# Reading side-chain swaps in a minibinder against ribonuclease P protein

The starting design is a helical minibinder of 82 residues, set against the protein component of ribonuclease P from Chromatiaceae. All structures and binding effects here come from computation, not experiment.

Target sequence: MKQFGFTRLMRLVDPGDFKQIFAAGERVSSKAFTVLYHSNSLEYPRLGMAIPRKHFSRAVDRNRIKRLVRESFRQRQQVLGGRDLVVLSKPGINRHPNSDLLRCLERQWIGLVKQCSDS

Starting design: MFEEAFKFLDELGIDFDFKEIIENPKFVAFMFNVFYLFLKAELKRAEASAEKDEELIEDYKTYGEKAEELAKAFFEAWKKNQ

Modelled complex:
């Protein structure tokens, strides 16, 4: 089921996939997120997240950030293509309004696609 | 020791299907070693930044130390089962 919705099947679960993403060092940073990426052999992207609990005093705020990342990813699946991605939140992320966070993610998605073109 | 790894991953908010995978010492050792090396590189980058984020630096130090600890513990457990 590889529709534009986000499902648990689009999550990174294989140790080799994690190794390739973290070891490759391909990244795009903003004030709120570090986005790691690596090409995969699939026709669709996969998303992993690392959103530490300590960045939030309330679970509802952390869940809001996770939902925001998933929605942004879902809207950009065609642009992201066959890439595995891990989004890591930075400290202080909860101080930014949703519009700023969405803008950060959008720029990061575009930026990582351009990096593949230029490299 | 698996419980400690689960707690650490939960603190990091890593959102994938860990339960089936984390009960494999080889996977845990491998994953945390790679994560440790990544955090070590990120820490160097953060420390070299002209705009130092002390909170980010402390996070990377803490996460890196724990990741290395877990990687070593699970590597030893995996060796004993060989």
């Amino acid at each position: 089921m590889k529709q534009f919705g986000f499902t648990r099947l689009m999550r990174l679960v294989d140790p080799g996939d994690f190794k390739q993403i973290f070891a490759a060092g391909e990244r795009v940073s903003s004030k709120a997120f570090t986005v790691l990426y690596h090409s995969n052999s699939l026709e669709y992207p996969r998303l992993g997240m690392a959103i530490p609990r300590k960045h939030f005093s309330r679970a509802v705020d952390r869940n809001r950030i996770k939902r925001l990342v998933r929605e942004s990813f879902r809207q950009r699946q065609q642009v992201l293509g066959g890439r595995d991605l891990v989004v890591l939140s930075k400290p202080g992320i909860n101080r930014h309004p949703n519009s700023d966070l969405l803008r950060c993610l959008e720029r990061q998605w575009i930026g990582l696609v351009k990096q593949c073109s230029d490299s | 020791m698996f419980e400690e790894a689960f707690k650490f991953l939960d603190e990091l908010g890593i959102d994938f299907d860990f339960k089936e995978i984390i009960e494999n010492p080889k996977f845990v050792a491998f994953m945390f070693n790679v994560f440790y090396l990544f955090l070590k590189a990120e820490l160097k980058r953060a420390e070299a930044s002209a705009e130092k984020d002390e909170e980010l630096i402390e996070d990377y130090k803490t996460y890196g130390e724990k990741a290395e600890e877990l990687a070593k513990a699970f590597f030893e457990a995996w060796k004993k089962n060989q």

Binder helix 1 and the following loop make backbone hydrogen bonds with target M49, I51 and R53. Helix 3 lays V34, F35 and F38 around target F22, while helix 4 rests against target P52, K54, H55 and P91. This design is the first running best.

## 1. F38M and E42T

With F38M and E42T in helix 3, the mutant is predicted to bind far more weakly. Originally, binder F38 sits against hydrophobic target F22, L36 and L88, and binder E42 forms a salt bridge with target R27. The mutant cannot be placed reliably, and losing either the ring or the charge could be responsible.

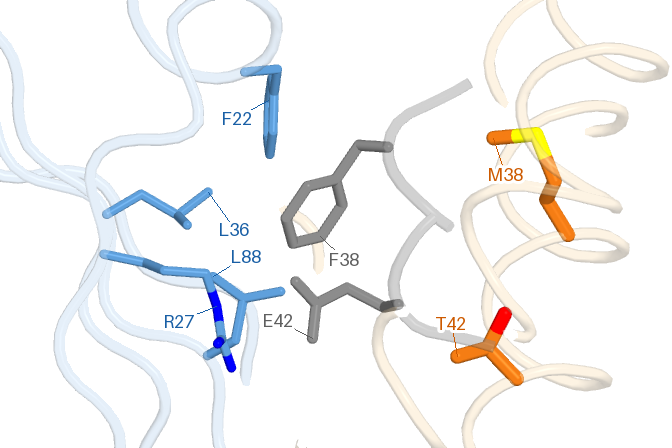
F38M and E42T are overlaid on the earlier pose, with old side chains gray, new ones orange, and target F22, R27, L36 and L88 blue. In every panel, a dashed line is a polar contact in that particular model; the text follows the consensus of the predictions, so the two can differ.

## 2. F35W and F38V

The helix 3 swaps F35W and F38V come out behind in the prediction. Both original phenylalanines lean on target F22. Enlarging one and shrinking the other may spoil their joint fit, although the new arrangement is too uncertain to show how.

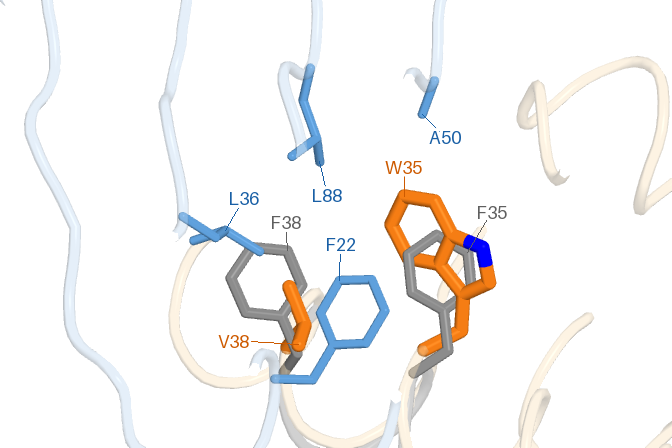
F35W and F38V are overlaid on the earlier pose beside target F22, L36, A50 and L88.

## 3. D15Q and F38Y

Combining D15Q in the loop with F38Y in helix 3 decreases predicted affinity sharply. Glutamine lacks the charge that pairs binder D15 with target R11 and R70, and tyrosine brings a hydroxyl to a hydrophobic patch. No dependable pose emerges, and the two effects cannot be separated.

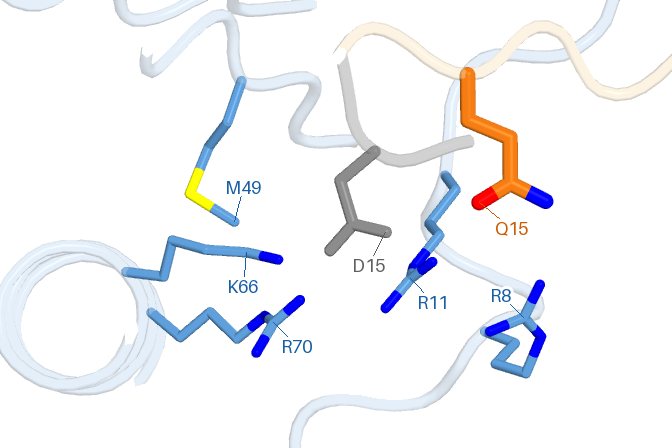
D15Q is overlaid on the earlier pose near target R11, M49 and R70.

## 4. F16W

The loop swap F16W is predicted to be severely damaging. Binder F16 nestles against target L12 and F18. The larger indole may not fit there, though the mutant's placement is too doubtful to confirm this.

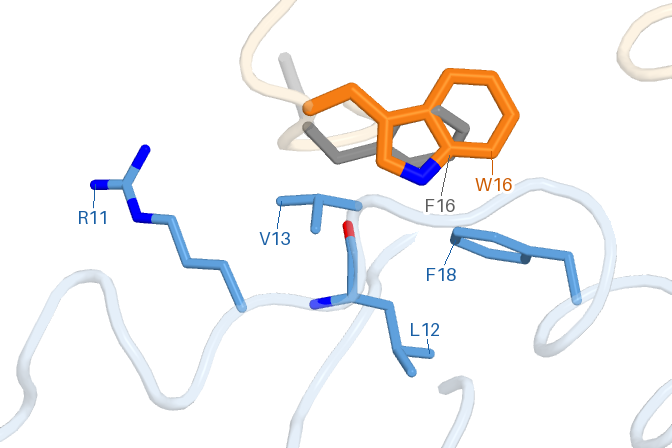
F16W appears with target R11, L12, V13 and F18.

## 5. D15E and R45L

With D15E in the loop and R45L in helix 3, predicted binding is weaker. Glutamate lengthens the acid that pairs with target R11 and R70. Leucine removes a like charge beside target R27, but may also sacrifice binder R45's packing against it. Without a trustworthy pose, the cause stays open.

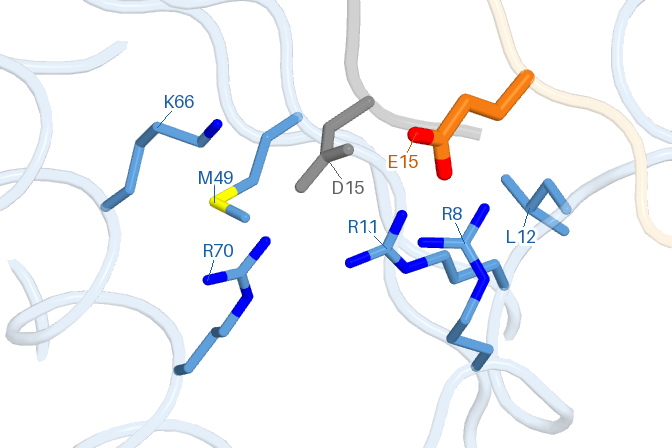
D15E is overlaid on the earlier pose near target R11, M49, K66 and R70.

## 6. F30D

The helix 3 mutant F30D is predicted to bind far more tightly and becomes the running best. Binder F30 only grazes target P15 and K19, and aspartate merely brushes that lysine, so direct contacts explain little. An acid may suit this rim near a positive charge better than an underused ring. Binder F27 also gains packing against target G16 and K19.

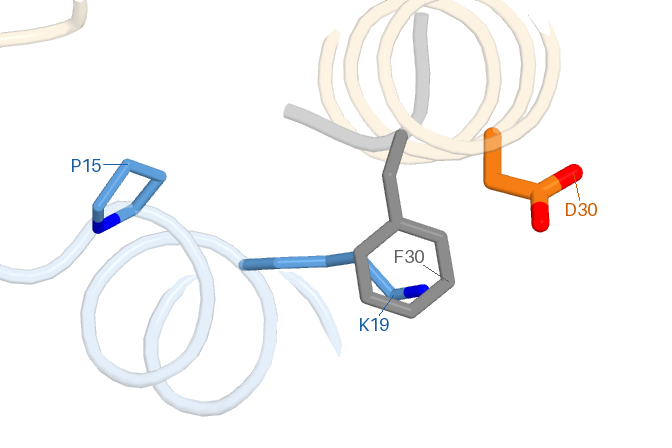
F30D is shown beside target P15 and K19.

## 7. D15E

Added to the F30D design, D15E is predicted to be tolerated, with no clear change, and is not kept. Here binder D15 holds only its backbone hydrogen bond to target M49. Glutamate retains it and reaches target R62, K66 and R70. These salt bridges may barely repay the cost of shedding water and ordering flexible side chains.

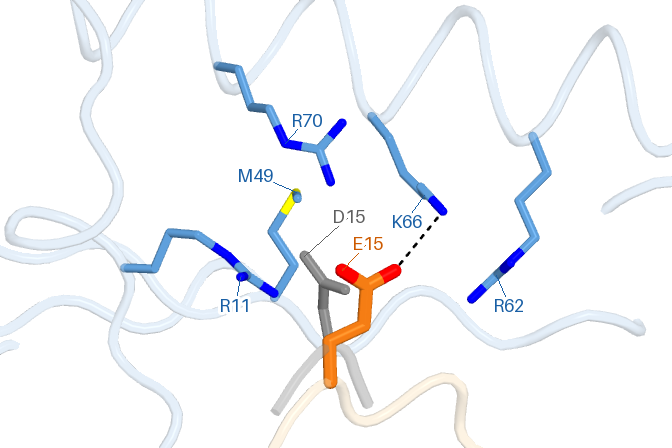
D15E is drawn with target M49, R62, K66 and R70.

## 8. F27D and D59E

Pairing F27D in helix 3 with D59E in helix 4 leaves predicted affinity about level, so the running best stands. Binder position 27 loses its packing on target P15, G16 and K19. Binder E59 gives up the salt bridge to target K54, but lies against target K54, H55 and P91 and still hydrogen-bonds to the histidine. Gains and losses may cancel.

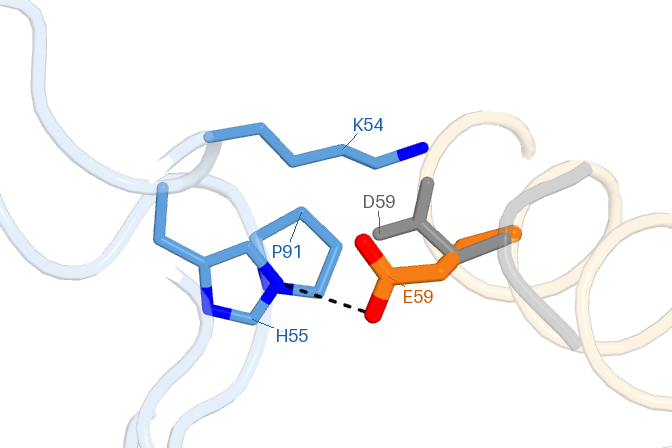
D59E appears beside target K54, H55 and P91.

## 9. F16M

The loop swap F16M is predicted to be advantageous and is carried forward. In the running best, binder F16 touches target V13 and F18; methionine touches target P15 and F18 instead. Given the tryptophan result, this site seems to prefer a slim, adaptable hydrophobic chain to extra bulk.

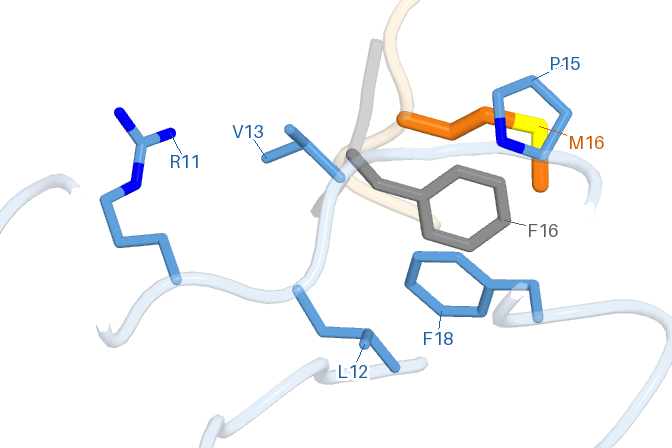
F16M is shown among target L12, V13, P15 and F18.

## 10. E11D and F38I

The mutant with E11D in helix 1 and F38I in helix 3 comes out far behind in the prediction. Binder position 11 keeps its backbone hydrogen bond to target R53. Isoleucine still meets target F22 but no longer reaches target L36 or L88. That shorter reach is the likelier cause, though this pair does not isolate it.

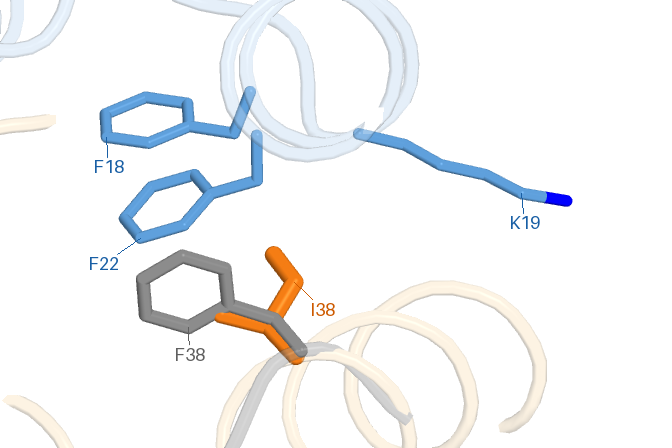
F38I is shown with target F18, K19 and F22, the old binder overlaid on the new pose.

## 11. Y63I

After Y63I in helix 4, predicted binding is essentially unchanged, and the swap is not retained. Tyrosine rests on target P52 and K54, whereas isoleucine keeps only the lysine contact. Binder D59 gains packing on target P91, which may compensate.

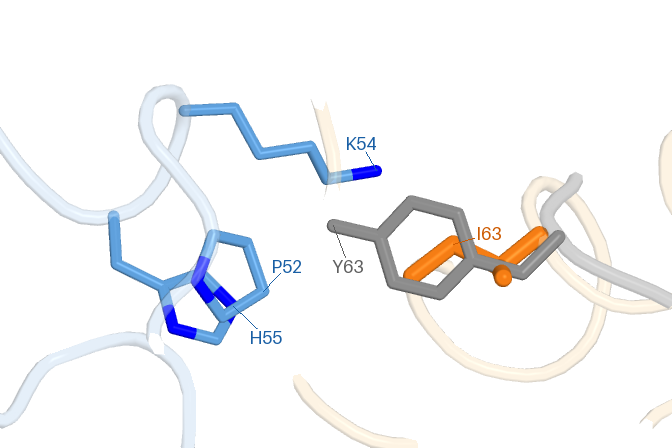
Y63I is drawn beside target P52, K54 and H55.

## 12. D15F and F27K

With D15F in the loop and F27K in helix 3, predicted affinity increases, and both join the running best. Binder D15 by now only skims the target, while phenylalanine settles against target R11 and V13. Lysine trades packing on target P15, G16 and K19 for a salt bridge with target D14.

Helix 1 adjusts too: binder E11 gains a salt bridge to target R53, and the backbones of binder D10 and E11 hydrogen-bond to target R62. Neither swap can be credited alone.

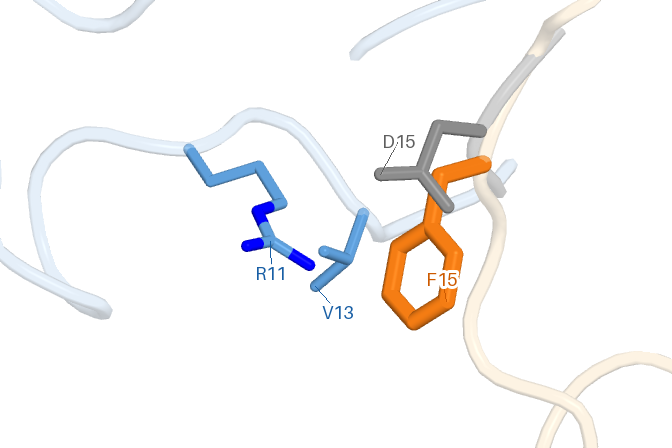
D15F appears with target R11 and V13.

## 13. L12D

L12D, at the end of helix 1, is predicted to be damaging. The leucine lies against target P52 and pairs its backbone with target I51. Aspartate loses that bond and scarcely reaches the proline, and helix 1 loses its bonds to target R62. The nonpolar side chain probably helps hold this backbone in register.

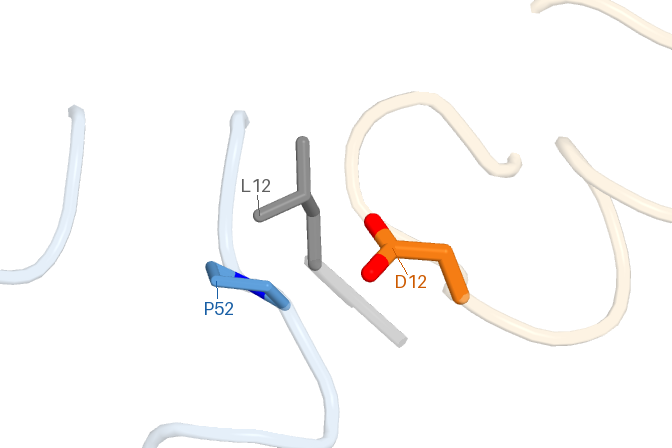
L12D is shown beside target P52, the old binder overlaid on the new pose.

## 14. K27Y and V28A

The helix 3 mutant carrying K27Y and V28A is predicted to bind more weakly. Tyrosine replaces the salt bridge to target D14 with packing on target P15 and G16 and a hydrogen bond to the glycine's backbone. Alanine loses valine's contact with target P15. Helix 1 again lets go of target R62, so several losses could contribute.

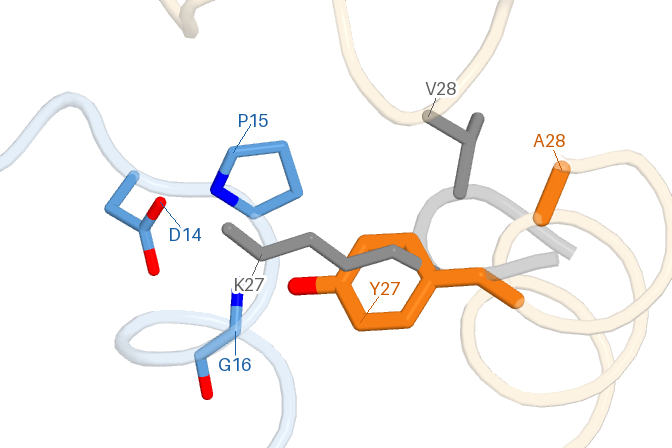
K27Y and V28A are drawn with target D14, P15 and G16.

## 15. I14W

For the loop swap I14W, predicted binding is much weaker. Both side chains touch target F18 and A50, so those contacts do not explain the drop. Nearby, binder L12 leaves target P52 and binder F15 leaves target V13, suggesting that the bulky ring displaces its neighbours.

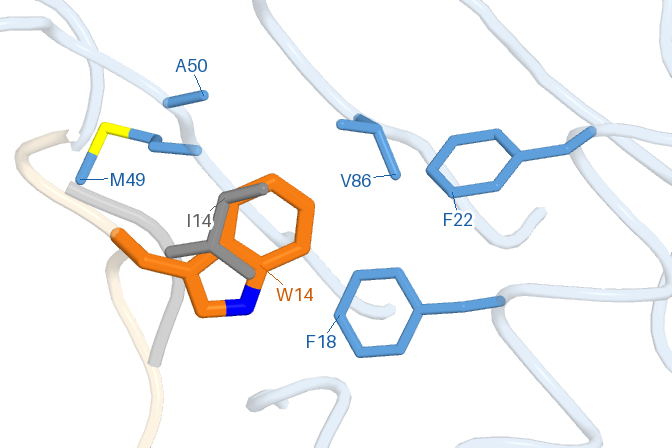
I14W is shown among target F18, F22, M49, A50 and V86.

## 16. D30L and F38E

Together, D30L and F38E in helix 3 decrease predicted affinity steeply. Leucine touches target K19 as aspartate does, but without the complementary charge. Glutamate pairs with target R27 and still meets target L36, yet loses target F22 and L88. A salt bridge seems a poor substitute for the ring's packing, though either swap may contribute.

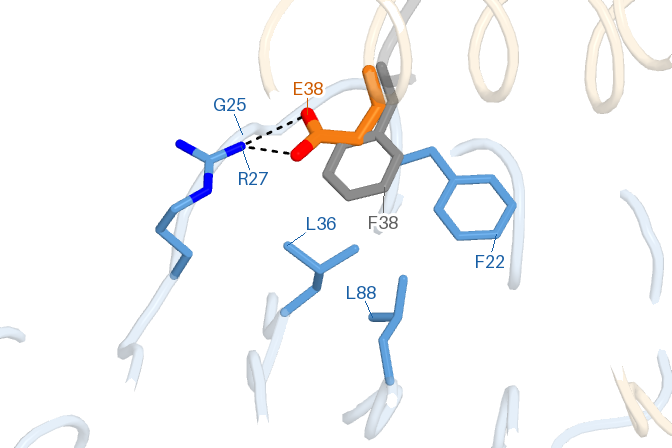
F38E appears with target F22, R27, L36 and L88.

## 17. E11D

On its own, E11D in helix 1 comes out about even in the prediction and is not adopted. Aspartate preserves the backbone bond and salt bridge with target R53 and the bond to target R62, losing the hydrogen bond to target K54's backbone. This points toward F38I as the problem in mutant 10, although the backgrounds differ.

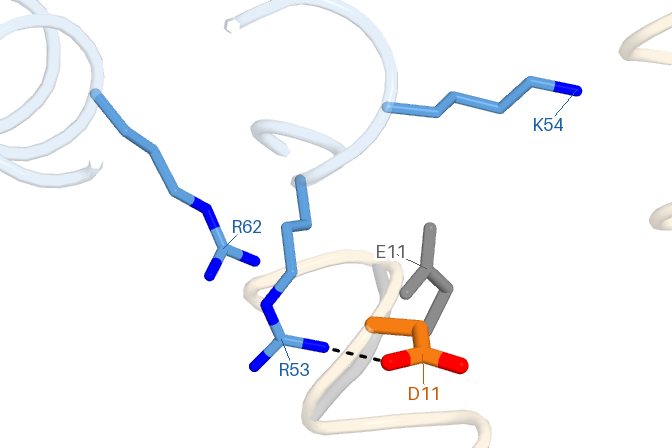
E11D is drawn beside target R53, K54 and R62.

## What this target wants from a binder

The best design overall is mutant 12, which carries D15F, F16M, F27K and F30D. It is predicted to bind far more tightly than the start, with a confidently modelled interface.

Final design: MFEEAFKFLDELGIFMDFKEIIENPKKVADMFNVFYLFLKAELKRAEASAEKDEELIEDYKTYGEKAEELAKAFFEAWKKNQ

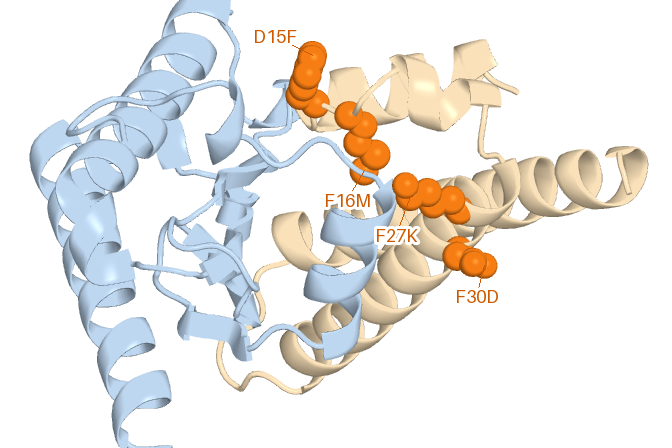
The final complex shows the target in pale blue and the binder in pale orange, with the D15F, F16M, F27K and F30D side chains as orange spheres.

The predictions favor a hydrophobic centre, with binder F38 spanning target F22, L36 and L88, flanked by binder V34 and F35. Every mutant that replaces F38 falls behind, although each also carries another swap. Along helix 1 and the loop, they favor moderately sized nonpolar side chains: binder L12 against target P52, and binder I14 and M16 against target F18, with the neighbouring backbone hydrogen bonds intact.

At the rim, the predictions favor aspartate at binder position 30 near target K19. They also favor the combination of binder F15 against target R11 and V13 with binder K27 facing target D14. Binder positions 11 and 63 accept aspartate and isoleucine, respectively, with little change.

The swaps to avoid, on these predictions, are tryptophan at binder position 14 or 16, aspartate at 12, and giving up phenylalanine at 38. Extra salt bridges do not by themselves ensure stronger predicted binding.